User: The target is a bacterial GTP pyrophosphokinase: MSTLTEQARSIATRAHRGQTDQSGADYIDHPRRVADRARHYAPAGHEDAAEVVGWLHDVVEDTTVTLDDLREGFPEEIVTGVDAMTRRPVEDGDVYYRRVAAHPLARAVKQADLDDDTDPARTALLDEETRARLARKYAHAREVLAAG

The starting antibody Fv, with heavy (HC) and light (LC) chains each numbered sequentially: VH: DVQLQESGPSLVKPSQTLSLTCSVTGDSIKKGGWSWIRKFPGNRLEYMGFVAGLGIFYYNPSLKSRISITRDTSKNQYYLDLNSVTTEDTATYYCANIKPVYWGQGTLVTVSA VL: DIVLTQSPATLSVTPGNSVSLSCRASQSVSKALHWYQQKSHESPRLLIKYATTRESGIPSRFSGSGSGTDFTLSINSVETEDFGMYFCQQNWVSPYTFGGGTKLEIK

Predicted structure:
């Protein structure tokens, strides 16, 4: 694990402290799984950077950490990746996914994020109509990411 | 009006530790990133590393085993320690914010027997 | 490490003429490339950030262009106060690195 990865994990853990997912598990478990999976989608030689973005991908969106906070510690490849992953207020979904697709690290992390969101072990408890709706939503997201 | 000022010895003997202080006025070092950059004879610049408010630090791998950057937020100062110096560490040392935009005036440190 | 190669090493120019300084990165730095000026006995001064954005207070005769690996700093109608060293710097990936510099001197 690189020094940047250790620092990203520490920041994400502190920033997400007290947050839980819908099952009541610590929210930090999601960034941890995404960070690990993101290495598989990363461009060759950028696996560590994708892992870093995976750890940090929700900190701006879901905590008080700002992009400027991250700029005071991370290289621009990382910061622009987190920025791409961060939804804007009142934003069309296709605009969001096209922005993500244009950044190689963000694209890798979003694919890992979608894998985590669609993992059968966690989605099996959803009703069939909800599963079908999410499957259509995520299939479209994957098409936009592939076109990037 | 952010101002940075280096202080410390101008002459250090080989094998010793070079220790410099940066005093910052006009802004708090609790937030943001604060760096050391040096300029060798011949105009080559090297980004040595930084310490930042999120608890992040970075050391250039070329210096990793020899460099330490620390801060004292109560004094609004941060420090460079460079161990085991040689004559090749002779340079002008600048403190600066992380980007950098604000620079100290620089202090020449000569490493000589 | 990303190597930034600046050319030419020295540029001799008569005040009033325009010049272009080149910075080439060994691999893409996107737009995370910045230009600094350093005059004799002074600290470096940020001129252009993110390849094209002029820092506040920098005269409009300075402009930057490029993305990826090839970047240019342009100075229209060089003034006597512009002579000195010019460095590019990247913060796309660690370690952050500087170019070797271009010396702008009077012809």
């Amino acid at each position: 694990m690189s020094t940047l990865t250790e620092q990203a994990r520490s920041i994400a853990t502190r920033a997400h402290r007290g947050q839980t997912d819908q099952s009541g598990a610590d929210y930090i478990d999601h960034p941890r799984r995404v960070a690990d999976r993101a290495r598989h989608y990363a461009p060759a030689g950028h696996e560590d950077a994708a892992e870093v973005v995976g750890w940090l991908h929700d900190v701006v969106e879901d905590t008080t950490v700002t992009l400027d906070d991250l700029r005071e510690g991370f290289p621009e490849e990382i910061v622009t990746g987190v920025d791409a992953m961060t939804r804007r207020p009142v934003e069309d979904g296709d605009v969001y996914y096209r922005r993500v697709a244009a950044h190689p690290l963000a694209r890798a992390v979003k694919q890992a994020d979608l894998d985590d969101d669609t993992d059968p072990a966690r989605t099996a408890l959803l009703d069939e109509e909800t599963r079908a709706r999410l499957a259509r939503k995520y299939a479209h997201a994957r098409e936009v990411l592939a076109a990037g | 009006d952010v101002q940075l000022q280096e202080s410390g010895p101008s002459l250090v003997k080989p094998s010793q530790t070079l220790s410099l202080t940066c005093s910052v006025t006009g802004d708090s070092i609790k937030k943001g990133g604060w760096s050391w950059i040096r300029k060798f004879p011949g105009n080559r610049l090297e980004y040595m590393g930084f310490v930042a408010g999120l608890g992040i630090f970075y050391y250039n791998p070329s210096l990793k085993s020899r460099i330490s950057i620390t801060r004292d937020t109560s004094k609004n100062q941060y420090y460079l320690d460079l161990n085991s110096v040689t004559t090749e560490d002779t340079a002008t040392y600048y403190c600066a914010n992380i980007k950098p935009v604000y620079w100290g005036q620089g202090t020449l440190v000569t490493v000589s027997a | 490490d990303i190597v930034l190669t600046q050319s030419p090493a020295t540029l001799s120019v008569t005040p009033g003429n325009s010049v272009s300084l080149s910075c080439r990165a060994s691999q893409s730095v996107s737009k995370a490339l910045h230009w600094y000026q350093q005059k004799s006995h002074e600290s470096p001064r940020l001129l252009i950030k993110y390849a094209t954005t002029r820092e506040s207070g920098i005269p409009s005769r300075f402009s930057g262009s490029g993305s990826g690996t090839d970047f240019t700093l342009s100075i229209n109608s060089v003034e006597t106060e512009d002579f000195g060293m010019y460095f590019c710097q990247q913060n796309w990936v660690s370690p952050y690195t500087f170019g070797g510099g271009t010396k702008l001197e009077i012809k």

Advisor: Every structure and binding outcome here is a computational prediction, not a measurement.

User: Give a predicted verdict on the first round, HC K30S/G53N/K99R: tighter, looser, or same binding?

Advisor: HC K30 and G53 make no lasting contact, while K99 grazes target E72. The prediction is tighter, so this becomes the parent sequence. HC R99 forms a salt bridge with E72, N53 brushes target D69 and E72, and S30 stays free. The bridge is the likeliest contributor, though no substitution is tested alone.

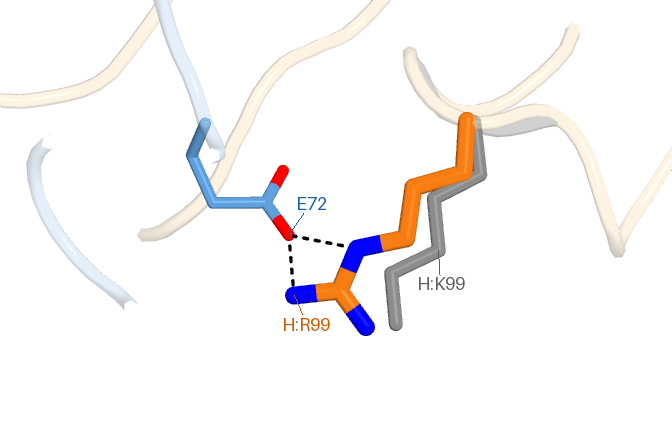
HC K99R is shown beside target E72, with the old side chain gray, the new one orange and the target blue. These views use one predicted model apiece and draw its polar contacts as dashes; some don't hold up in repeat predictions, and the text doesn't count them.

User: Suppose someone swaps in HC I98E with LC Y96E. Is that an expected upgrade?

Advisor: HC I98 rests against target E72, and LC Y96 against target P75. No, a large predicted downgrade, and the parent sequence stays. The variant cannot be placed reliably. Two new carboxylates are plausibly repelled by this acidic surface.

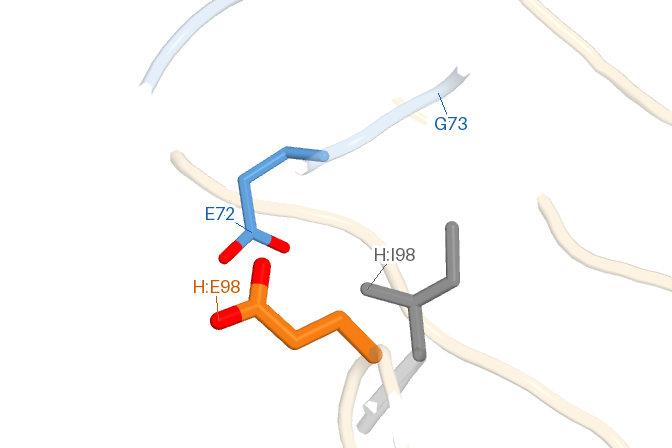
HC I98E, overlaid on the earlier pose, appears with target E72 and G73.

User: Does HC G32N/I98L/R99F make the modelled binder stickier?

Advisor: All three positions meet target E72: G32 lightly, I98 by packing, R99 through its salt bridge. No, it is predicted to be far less sticky. HC N32 and L98 keep similar contacts, but F99 holds nothing consistently. Losing a polar partner for E72 probably hurts.

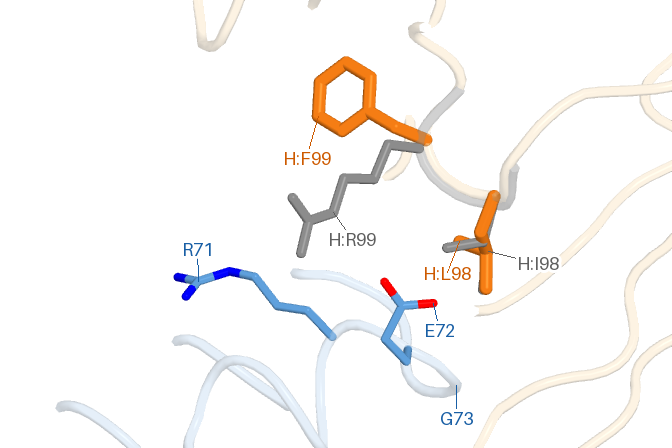
HC I98L/R99F is drawn with target R71, E72 and G73.

User: Would HC P100L with LC S94T be a step backward?

Advisor: HC P100 has no stable contact, and LC S94 skims target P75. No, predicted binding is more like standing still, so neither is kept. HC L100 remains unengaged, LC T94 brushes target L4 and P75, and HC R99 adds a salt bridge to target D68, apparently without net benefit.

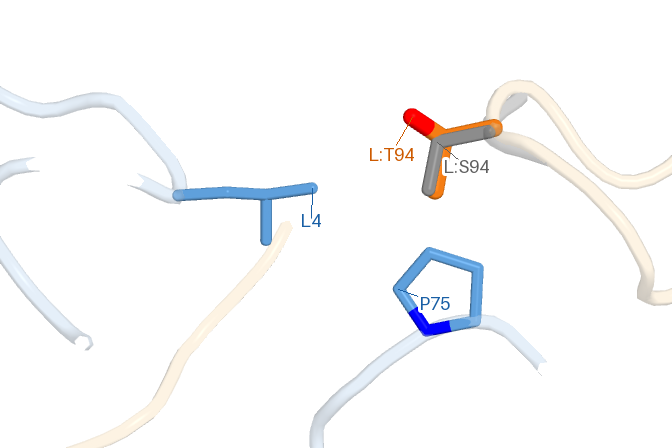
LC S94T appears beside target L4 and P75.

User: Would swapping the parent sequence for HC L54I/I56L improve our hit?

Advisor: In CDR-H2, L54 lies against target I11 and D69, with a backbone hydrogen bond to R14, while I56 covers target I11, G73 and F74. No, it is a lateral change in predicted binding and is not adopted. HC I54 adds target L70, and L56 trades target I11 for L4 and Q7. This largely hydrophobic patch seems to accept either aliphatic shape.

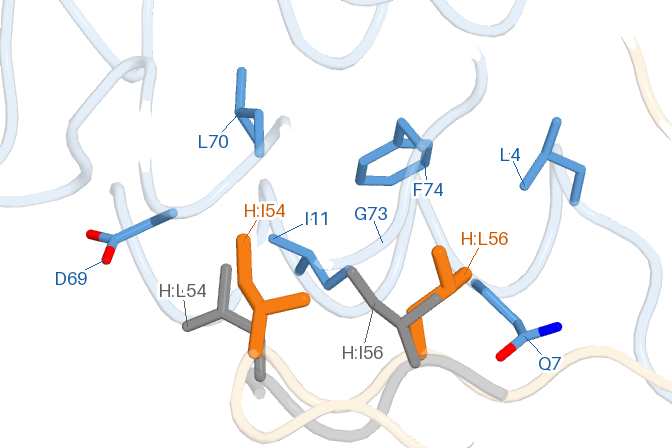
HC L54I/I56L is shown among target L4, Q7, I11, D69, L70, G73 and F74.

User: What is the verdict on HC I56T with LC A32Y: tighter, looser, or the same?

Advisor: HC I56 sits on that hydrophobic patch, and LC A32 against target E76. Looser, by prediction. The antibody binds in a different pose, with HC T56 on target Y27 and LC Y32 against target T64, V65 and D69, hydrogen-bonding to D69. A smaller, polar threonine and a bulky tyrosine may both disfavor the earlier fit.

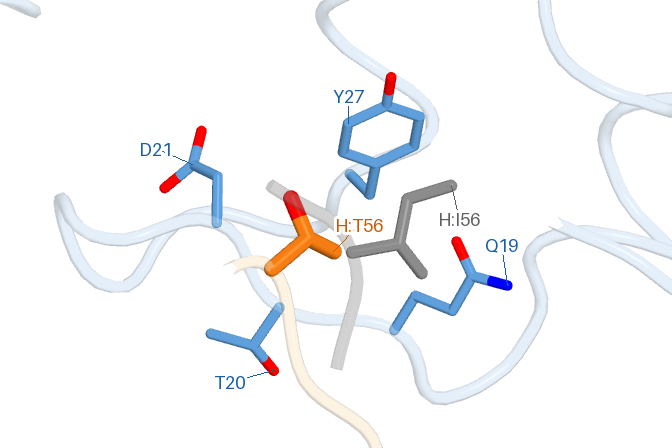
HC I56T appears with target Q19, T20, D21 and Y27, with the old binder overlaid on the new pose.

User: Would HC F50V/L54Q be an upgrade?

Advisor: HC F50 covers target G73, and L54 meets target I11, D69 and R14. No, a large computed downgrade. HC V50 loses contact, Q54 packs against and hydrogen-bonds to R14, and HC I56 leaves target F74. The polar contact probably cannot replace the lost hydrophobic packing.

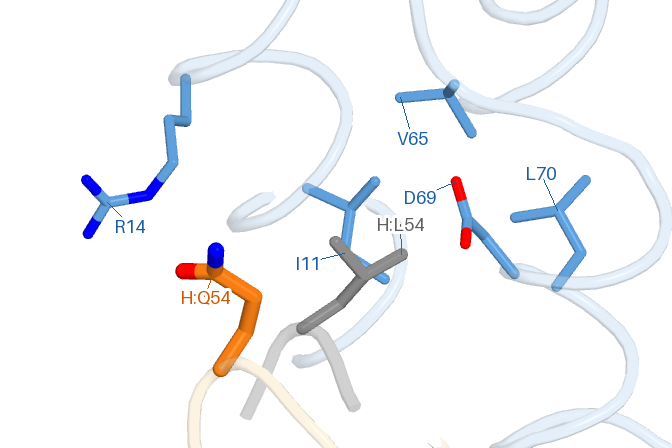
HC L54Q is drawn with target I11, R14, V65, D69 and L70.

User: Does HC G33T/L54E make it stickier?

Advisor: HC G33, in CDR-H1, makes a backbone hydrogen bond to target E72, and L54 leans on target I11 and D69. No, far less sticky in the predictions. The pose shifts, leaving HC T33 grazing target E61 and D62, and E54 grazing target Q22 and K137. HC I56 loses target G73 and F74, and HC I98 loses E72. Crowding at 33 and charge at 54 could each be responsible.

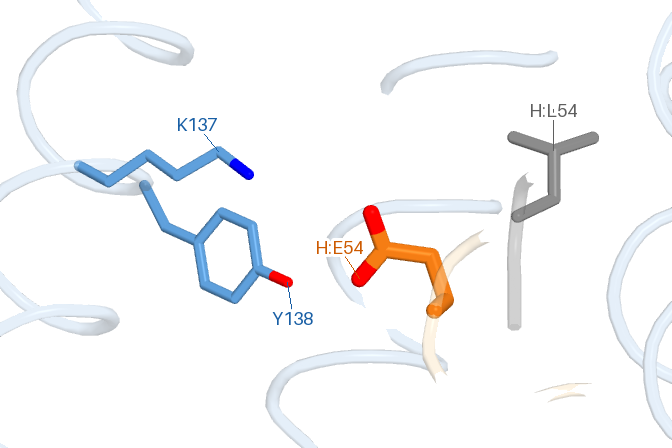
HC L54E appears with target K137 and Y138, with the old binder superimposed on the new pose.

User: Would HC N53L/R99Y be a step backward?

Advisor: HC N53 brushes target D69 and E72, and R99 pairs with E72. Yes, predicted binding worsens. HC L53 stays peripheral, and Y99 only leans on E72. HC L54 loses target R14 and D69, while I56 trades target G73 for Q7. Packing alone seems a poor replacement for a polar bond to E72.

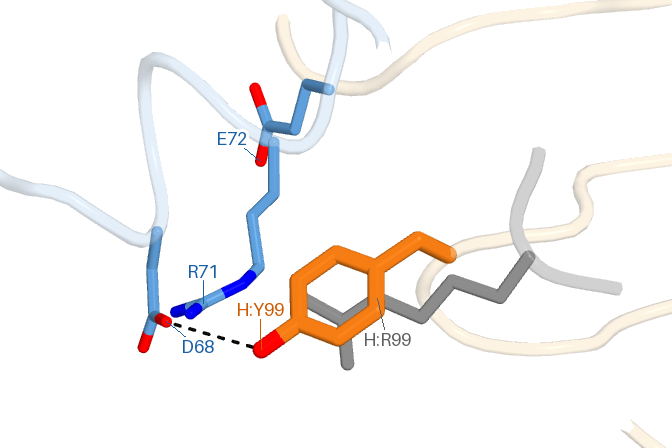
HC R99Y is shown with target D68, R71 and E72.

User: Would HC G32L with LC N91S improve on the parent sequence?

Advisor: HC G32 skims target E72, and LC N91 shares a backbone-to-backbone hydrogen bond with target E76. No, a predicted setback. Both contacts survive and HC I56 gains target Q7, so the contacts do not explain it.

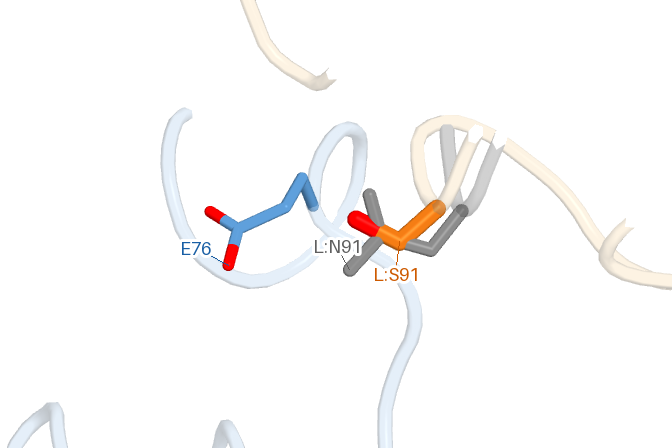
LC N91S appears beside target E76.

User: Give a verdict on HC I56H with LC W92Y.

Advisor: HC I56 covers target I11, G73 and F74. LC W92 lies against target E76 and E77, with backbone hydrogen bonds to both. Predicted binding is much looser, with no dependable pose. Histidine may be too polar for the patch, and tyrosine may cover less than tryptophan.

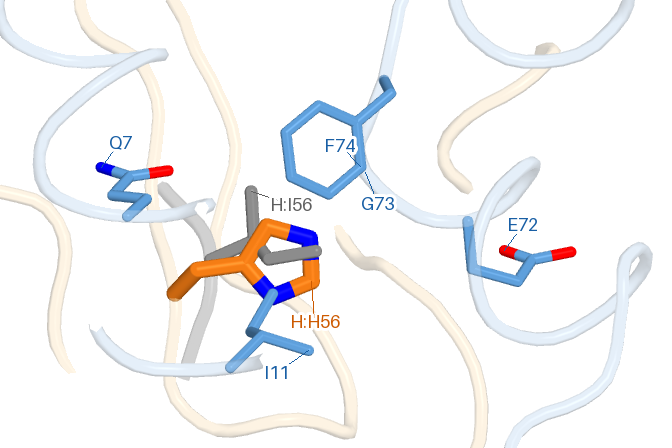
HC I56H is drawn with target Q7, I11, E72, G73 and F74.

User: Suppose HC G32Q and LC N91P go in. Is that an upgrade?

Advisor: HC G32 lightly meets target E72, and LC N91 bonds to the backbone of target E76. No, a steep predicted downgrade, and the placement is uncertain. Proline lacks an amide hydrogen and restricts the backbone, which could disrupt CDR-L3. Losing glycine might also strain CDR-H1.

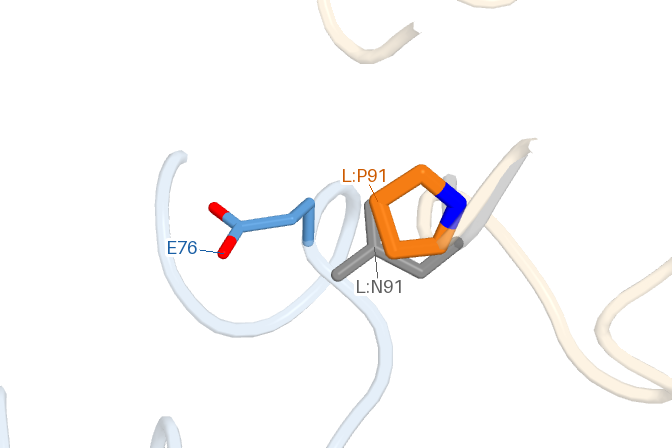
LC N91P, overlaid on the earlier pose, appears with target E76.

User: Does HC A52S with LC S94T make the binder stickier?

Advisor: HC A52 grazes target E72 and G73, and LC S94 grazes target P75. Yes, it is predicted to be stickier, and both join the first round's substitutions in the parent sequence. HC S52 still touches only lightly, while LC T94 settles against P75. HC I56 gains target Q7, and L54 loses target R14 and D69. Threonine's extra methyl may help, but it brings no gain alongside HC P100L, so the serine or the pairing may matter.

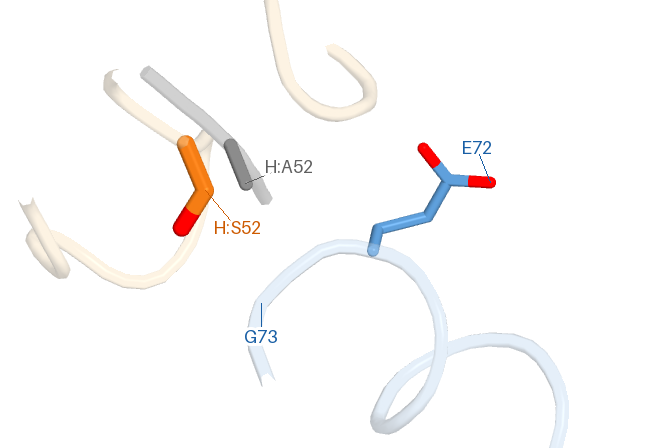
HC A52S is shown beside target E72 and G73.

User: Would HC F50A/G55F be a step backward?

Advisor: HC F50 rests on target G73, and G55 skims target Q7. Yes, modelled binding worsens, so the parent sequence stands. HC A50 loses contact, and F55 merely brushes target Q7 and R14. As with HC F50V, a smaller side chain probably cannot reach the surface at G73.

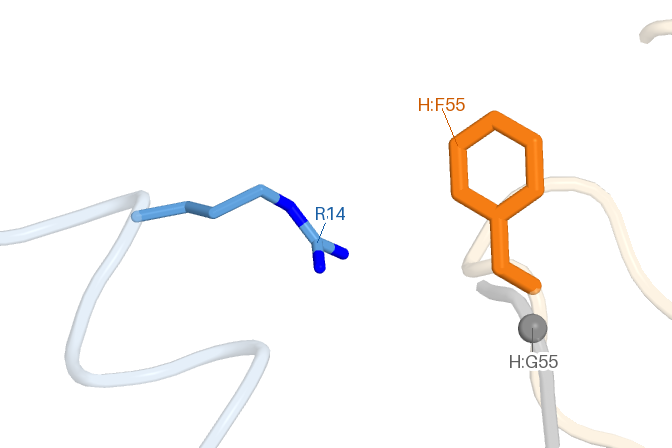
HC G55F appears with target R14.

User: Would swapping in the HC F57H/R99H variant improve our hit?

Advisor: HC F57 grazes target T3 and Q7, and R99 forms its salt bridge with target E72. Yes, a predicted improvement, and it is kept. HC H99 hydrogen-bonds to E72 and lies against target R71, while H57 brushes target S2. HC L54 gains target L70, E72 and F74, though LC T94 stops packing against target P75. Histidine may suit position 99 by combining a polar bond with ring packing, but its effect cannot be separated from that of HC F57H.

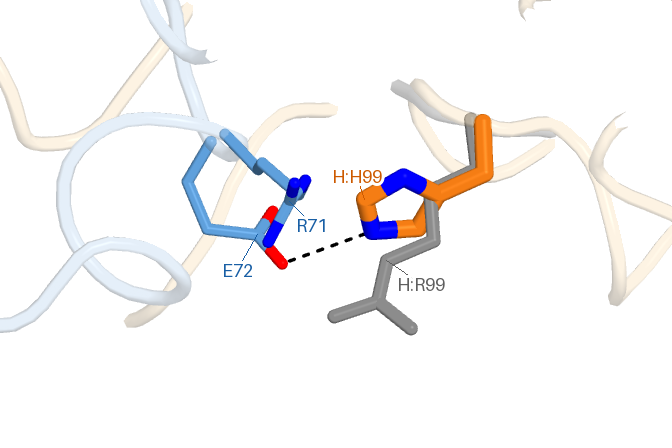
HC R99H is drawn with target R71 and E72.

User: Which design is best overall, and what does this target want?

Advisor: The best carries HC K30S/A52S/G53N/F57H/K99H and LC S94T. Its interface is confidently modelled, and it is predicted to bind far better than the start: VH: DVQLQESGPSLVKPSQTLSLTCSVTGDSISKGGWSWIRKFPGNRLEYMGFVSNLGIHYYNPSLKSRISITRDTSKNQYYLDLNSVTTEDTATYYCANIHPVYWGQGTLVTVSA VL: DIVLTQSPATLSVTPGNSVSLSCRASQSVSKALHWYQQKSHESPRLLIKYATTRESGIPSRFSGSGSGTDFTLSINSVETEDFGMYFCQQNWVTPYTFGGGTKLEIK

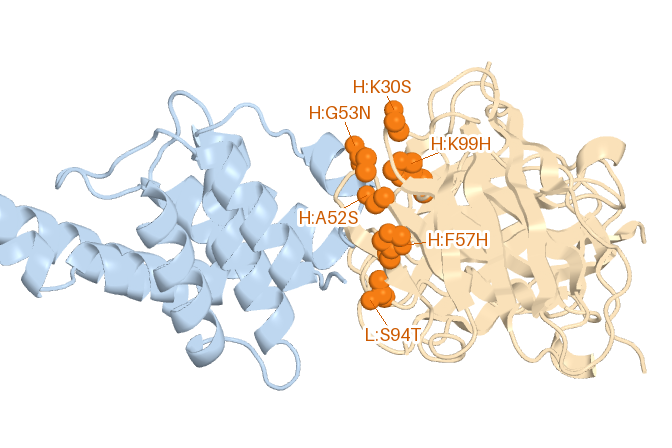
The whole complex shows the target in pale blue and the binder in pale orange, with side chains that differ from the start as orange spheres.

The predictions favor surrounding target E72. HC G33 makes a backbone hydrogen bond to it, S52 now bonds to its backbone, I98 packs against it, and position 99 supplies a polar partner, histidine or arginine.

They also favor aliphatic side chains at HC 54 and 56 over target L4, I11, L70 and F74, and the ring of HC F50 over target G73. LC Y96 covers target P75, while LC A32, Y50, N91, W92 and V93 hold target E76 and E77 through packing and hydrogen bonds.

They disfavor new acidic residues at the interface, polar side chains at HC 54 or 56, shrinking HC F50, phenylalanine or tyrosine at HC 99, and replacing HC G32, HC G33, LC N91 or LC W92. Each warning is an inference from combined substitutions.